The target was hemerythrin from Arcobacteraceae.

Target sequence: MLINKELLPLVDMDFMNETHFEDVDLINELHQSIVTYEKDSSNENFEILKLQYKNWQNHTINHFKTEEDEMQKKGFFAYPFHKGEHDSNLYEIDTVWKNFEAKKDINELKNYIEKDLVDWLTNHILSMDTVTARFFKTGMSPCGMH

Starting binder sequence: MSLLERMREFLEKFRKYAKNPRHEQMVEFLENMIEDYENGDPSDEERYEAELKALERIFQEIIKED

Folding the sequences together gives this model.
Amino acid sequence: MLINKELLPLVDMDFMNETHFEDVDLINELHQSIVTYEKDSSNENFEILKLQYKNWQNHTINHFKTEEDEMQKKGFFAYPFHKGEHDSNLYEIDTVWKNFEAKKDINELKNYIEKDLVDWLTNHILSMDTVTARFFKTGMSPCGMH
Amino acid sequence: MSLLERMREFLEKFRKYAKNPRHEQMVEFLENMIEDYENGDPSDEERYEAELKALERIFQEIIKED
Repeated sequence: MLINKELLPLVDMDFMNETHFEDVDLINELHQSIVTYEKDSSNENFEILKLQYKNWQNHTINHFKTEEDEMQKKGFFAYPFHKGEHDSNLYEIDTVWKNFEAKKDINELKNYIEKDLVDWLTNHILSMDTVTARFFKTGMSPCGMH
Repeated sequence: MSLLERMREFLEKFRKYAKNPRHEQMVEFLENMIEDYENGDPSDEERYEAELKALERIFQEIIKED
């Protein structure tokens, strides 16, 4: 198990924490698919890995869109910066898969998931998501974007 | 310098900069955050420090937009 949900930082909004737990479940399943492919690089194990990666990628897209829609609805002062972090991560997620599909370098994919992604997720939750969830909870008036 | 002092110093710095409703929303957010910190559980120190650092980064991006 790559990520222990009990150690995952919590934010002040239940819907965000629930989605983060779903992300962790998918990341742990994906990591198992990576370990399996590393031990046995059959076509069958490649297709399982691809399915798990795409499932996680699609969940992440929907997760970010839900947060972004709520940020826009509430007029959050840092919406452009939070969305910017989301867009950069989605670009990296897509790029990493395309590189792996072309090169089949399982060590690069494994390192990305085990290190880079875990670090990004932890830092994003602790900083930008925490600020955003606090904003959602306070019920502050929209900035009006005047 | 304590975290509370750093948050108050940042609030004062941002107040001097603030000039539109988006900035005023961030001022109100900082004021509420500091009040919550003053009334909250000291075990939350790491969270508040991470939030302050995120807000400092957001401020730098706001300055760049000007």

All structures and binding effects described here were computed, not measured.

## Variant 1: M26F, A54T, K64A

Computationally, the binder carrying M26F, A54T and K64A bound favorably compared with the starting design, and became the working design. On binder helix 3, A54 had touched target S127; the branched threonine also reached target M128 and V131, plausibly filling spare room. On helix 2, F26 lay against target F77 as methionine had, while position 64 made no steady contact either way. No single replacement could be credited.

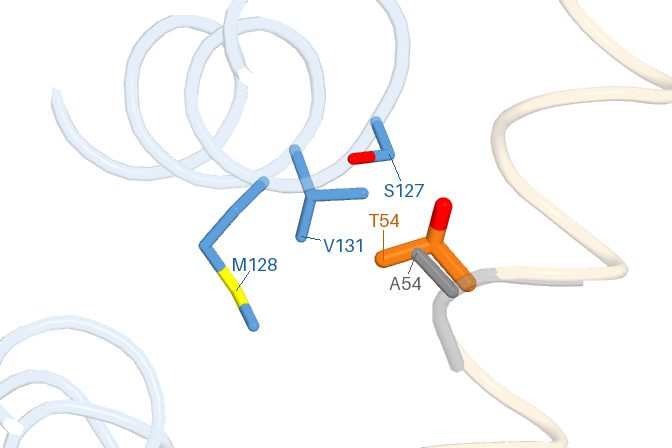
A54T beside target S127, M128 and V131, with the old side chain gray, the new one orange and target residues blue. The close-ups each come from a single predicted structure, whose polar contacts are dashed; only those that persist from model to model count as bonds in the text.

## Variant 2: R22M, R47K

The predicted effect of R22M and R47K was neutral, and neither was kept. M22 still rested on target F77 but could not supply arginine's hydrogen bond to its backbone. K47 preserved the positive charge and the salt bridge to target D12.

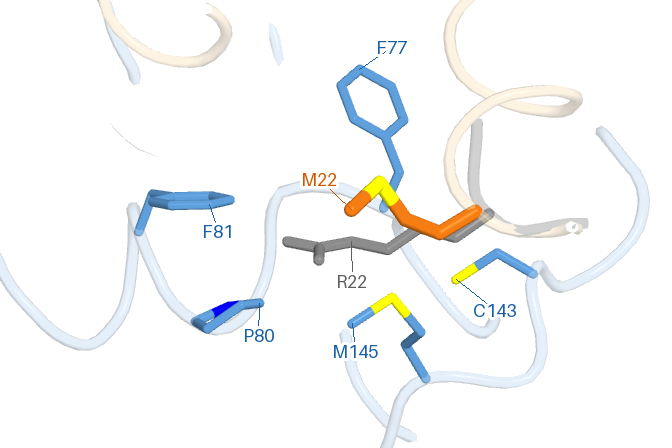
R22M near target F77, P80, F81, C143 and M145.

## Variant 3: Q25R, I62M

With Q25R and I62M, the binder was predicted to bind more avidly, and both joined the working design. Q25 had hydrogen-bonded to the backbone of target G75, F77 and S141. R25 bonded to that of K74, G75, M140 and S141, suggesting that a long hydrogen-bond donor suited these backbone carbonyls. M62 kept isoleucine's contact with target F81 and added F77. Either replacement could have driven the gain.

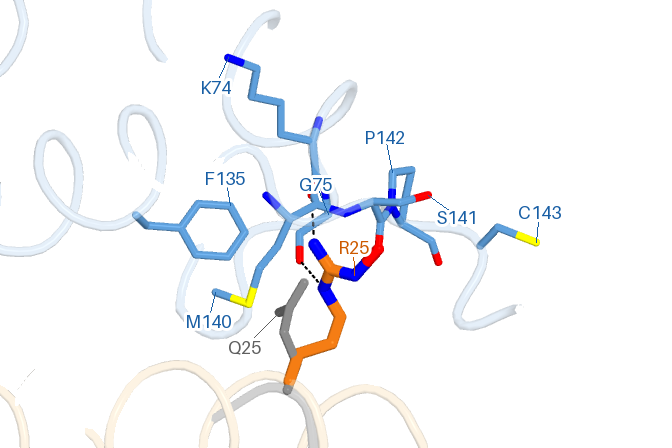
Q25R among target K74, G75, F135, M140, S141, P142 and C143.

## Variant 4: E51Q, R57H

Variant E51Q/R57H was predicted to be strongly affinity-lowering and was dropped. On helix 3, Q51 exchanged a salt bridge with target R134 for hydrogen bonds to T130 and R134. The shorter H57 lost arginine's salt bridge to target E85 and found no steady partner. Removing both charge pairs may have been too costly.

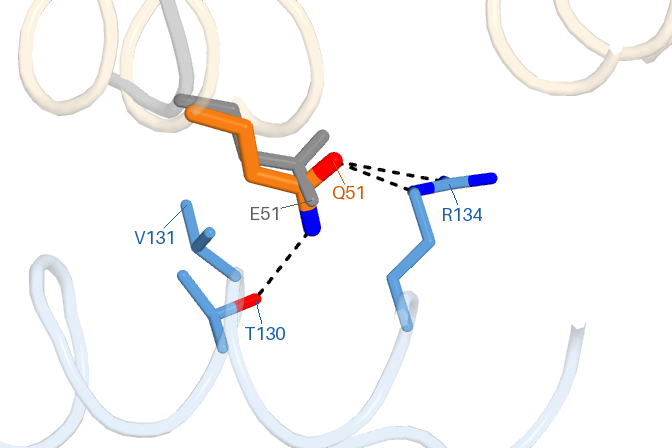
E51Q beside target T130, V131 and R134.

## Variant 5: M33F, E61H

Computationally, the binder carrying M33F and E61H bound comparably to the working design, which stayed unchanged. F33 leaned on target R134 and H61 on target F81, just as their predecessors had. Rings fitted at both sites without evident benefit.

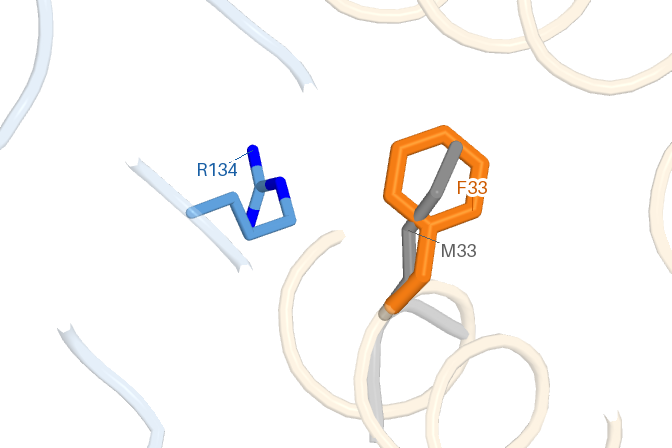
M33F beside target R134.

## Variant 6: A50I, E51Q

The modelled effect of A50I and E51Q was neutral, so neither was adopted. The larger I50 settled against target L126, which alanine had only grazed. Q51 again traded its salt bridge with target R134 for a hydrogen bond, and binder Y48 gained one to R134 too. These new contacts may have offset the lost charge.

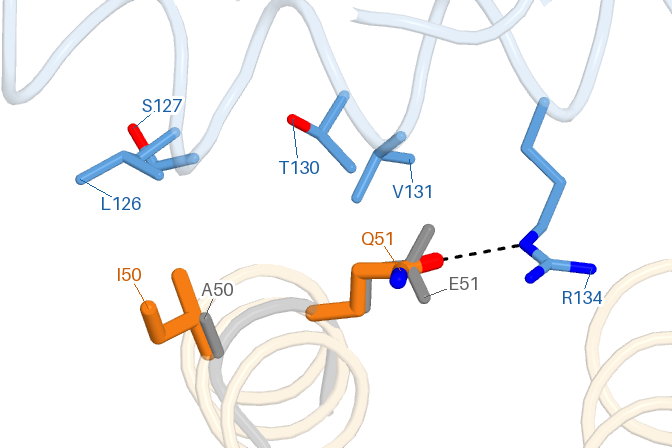
E51Q and A50I near target L126, S127, T130, V131 and R134.

## Variant 7: K16A, M33F, E51Q

With K16A, M33F and E51Q, the binder was expected to bind far less avidly and was set aside. It could not be placed reliably on the target, so no new contacts could be read. K16, on helix 1, had made no steady contact, and M33F had been tolerated earlier. Suspicion fell on losing E51's salt bridge, though the cause was not isolated.

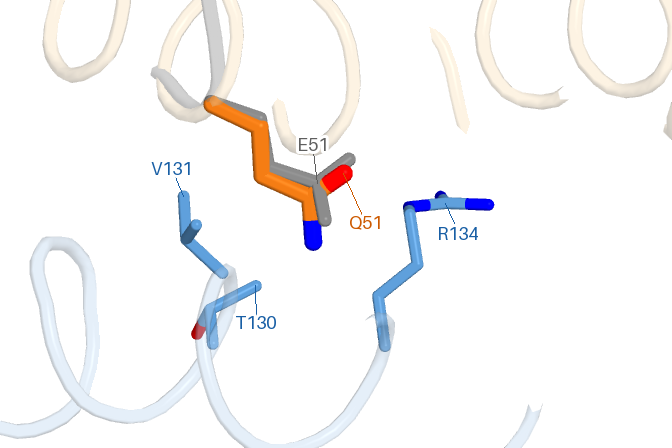
E51Q near target T130, V131 and R134, with the variant laid onto the earlier design's pose.

## Variant 8: M33F, R47S, E61H

Variant M33F/R47S/E61H was computed to be affinity-preserving and was not kept. It differed from variant 5 only by R47S, whose short serine gave up the salt bridge to target D12 and the contact with T130. That bridge appeared dispensable, perhaps because R47 had also sat near the like charge of target R134.

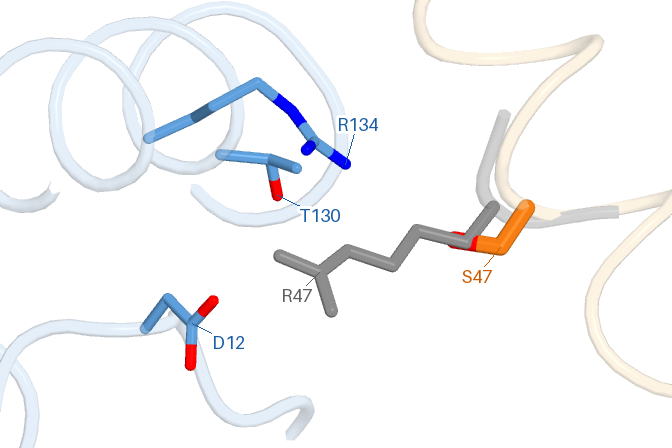
R47S near target D12, T130 and R134.

## Variant 9: F29L, M33F, R57Q

Computationally, the binder carrying F29L, M33F and R57Q bound very unfavorably compared with the working design and was discarded. F29, on helix 2, had nestled among target F77, V131, R134, F135 and M140. The binder now took a different pose, with L29 on target A78 and F81, F33 on F77, and Q57 at V131 and R134 instead of E85. Leucine may have been too small to anchor the original arrangement.

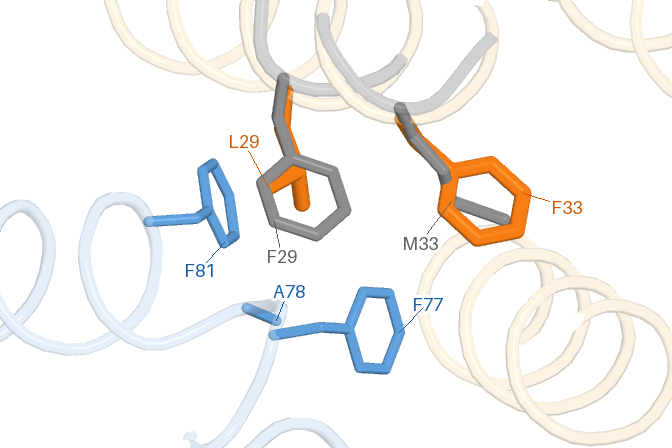
F29L and M33F near target F77, A78 and F81, with the old binder laid onto the new pose.

## Variant 10: E28R, L55H

The predicted effect of E28R and L55H was detrimental, and both were dropped. R28 lost glutamate's contact with target M140. H55 kept target V131 but lost F77, as did binder F29. A polar ring probably suited this hydrophobic patch less well than leucine.

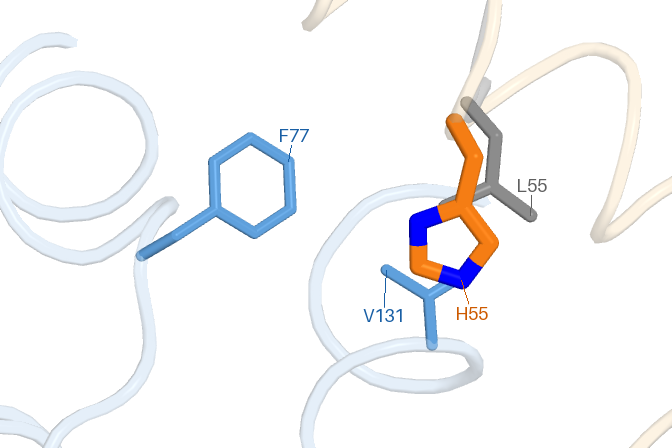
L55H beside target F77 and V131.

## Variant 11: E28A, S43E

With E28A and S43E, the binder was predicted to bind far less avidly and was not retained. No dependable pose emerged. Alanine removed most of a side chain that had touched target M140, while S43 had had no steady partner. These modest contacts did not explain so large a loss.

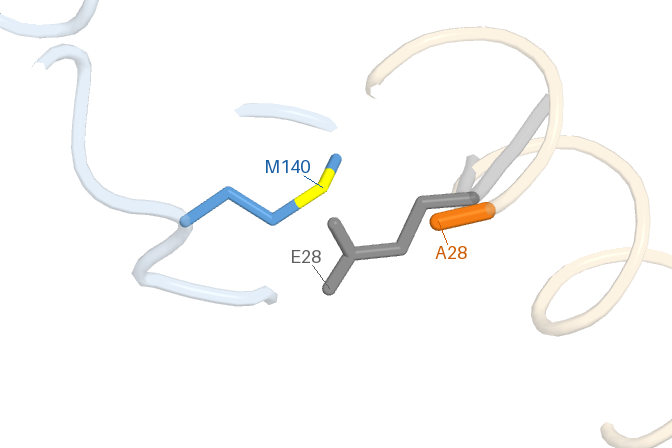
E28A near target M140, with the variant laid onto the earlier design's pose.

## Variant 12: E51Q, E61H

Variant E51Q/E61H was predicted to be strongly affinity-lowering and was dropped. Its placement on the target was uncertain. Since E61H had been tolerated in other combinations, the missing charge opposite target R134 was again the likelier cause.

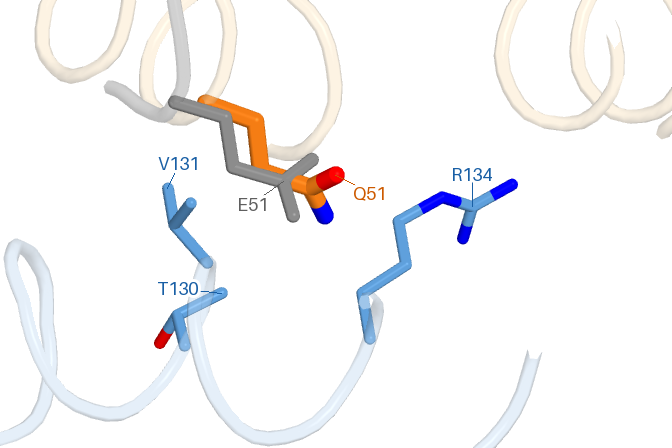
E51Q beside target T130, V131 and R134.

## Variant 13: R25Y, E28Q, D36Y

Computationally, the binder carrying R25Y, E28Q and D36Y bound much less favorably than the working design and was discarded. No trustworthy pose was found. Tyrosine could hardly reproduce R25's network of backbone hydrogen bonds, or D36's salt bridge with target R134. The share of each replacement, including E28Q beside target M140, remained unknown.

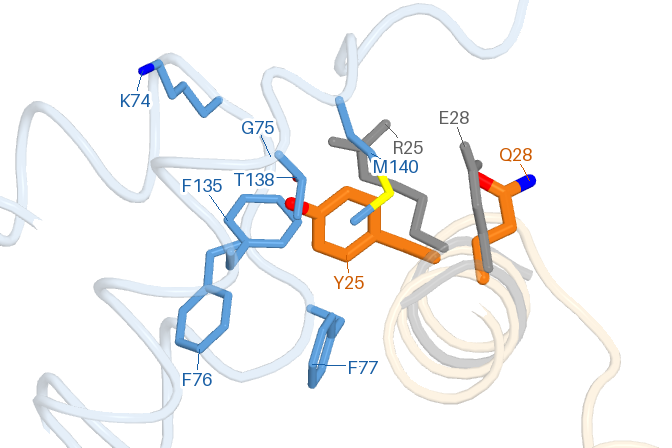
R25Y and E28Q near target K74, G75, F76, F77, F135, T138 and M140, with the variant laid onto the earlier design's pose.

## Variant 14: E28K, Y48R

The computed effect of E28K and Y48R was neutral, leaving the working design unchanged. K28 still touched target M140, so a negative charge seemed unnecessary there. R48 lost tyrosine's contact with target R134, but binder D41 gained a salt bridge to it, possibly compensating.

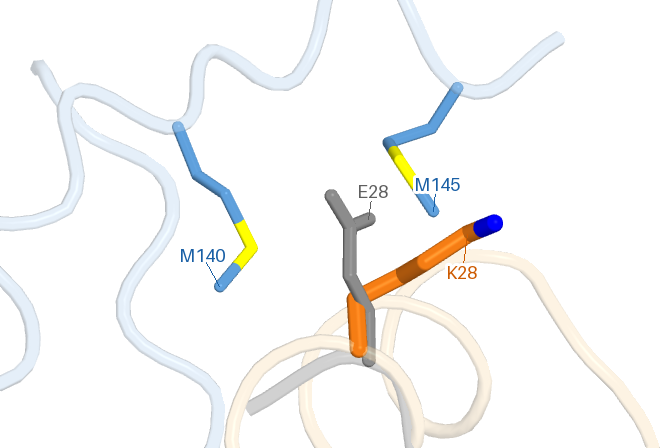
E28K near target M140 and M145.

## Variant 15: L55M, E65N

With L55M and E65N, the binder was expected to bind less avidly, and neither was kept. The shorter N65 only brushed target F81. M55, like H55, kept target V131 but lost F77, and binder F29 again lost F77 too. Because methionine is also hydrophobic, leucine's branched shape may have mattered.

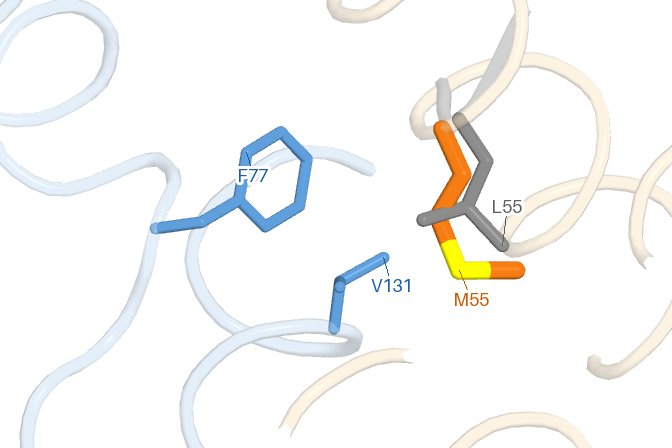
L55M beside target F77 and V131.

## Variant 16: F29Y, R57Y

Variant F29Y/R57Y was predicted to be affinity-preserving and was not adopted. Y29 kept phenylalanine's contacts except target M140, consistent with this site favoring an aromatic ring. Y57 exchanged the salt bridge to target E85 for contact with M128, so that bridge appeared replaceable.

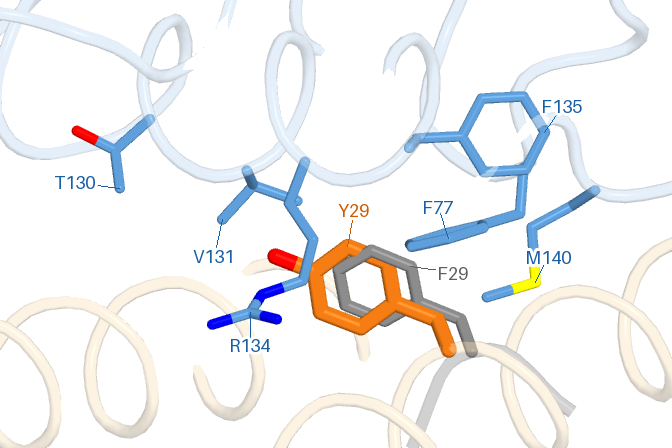
F29Y among target F77, T130, V131, R134, F135 and M140.

## What the target wanted

The best design overall was variant 3, carrying Q25R, M26F, A54T, I62M and K64A, with a confidently modelled interface.

Final binder sequence: MSLLERMREFLEKFRKYAKNPRHERFVEFLENMIEDYENGDPSDEERYEAELKTLERIFQEMIAED

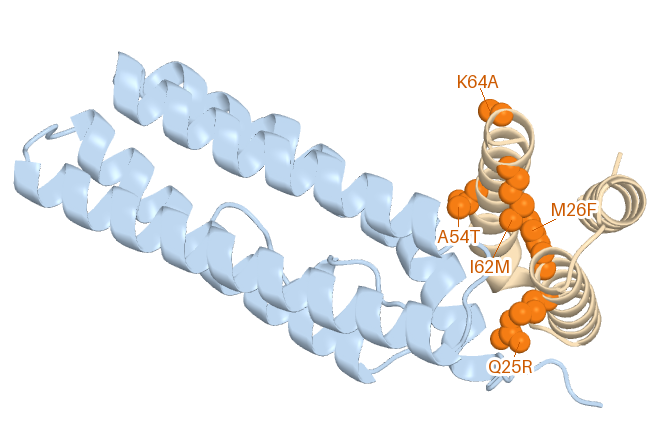
The final complex, with the target pale blue, the binder pale orange and side chains differing from the start as orange spheres.

The predictions favored close packing by binder helices 2 and 3 over target F77, F81, M128 and V131. This meant an aromatic ring at binder position 29 and leucine at 55, supported by F26, T54, I58 and M62. Around that core, they favored R25 donating hydrogen bonds to the target backbone, and acidic E51 and D36 facing target R134. Most of these preferences were inferred from combined replacements.

Binder positions 22, 33, 47, 48 and 61 tolerated the alternatives tried, at least in some combinations, while 28 and 57 gave mixed results. The predictions argued against shrinking F29, replacing L55, removing R25 and D36 together, or neutralizing E51 without compensating contacts.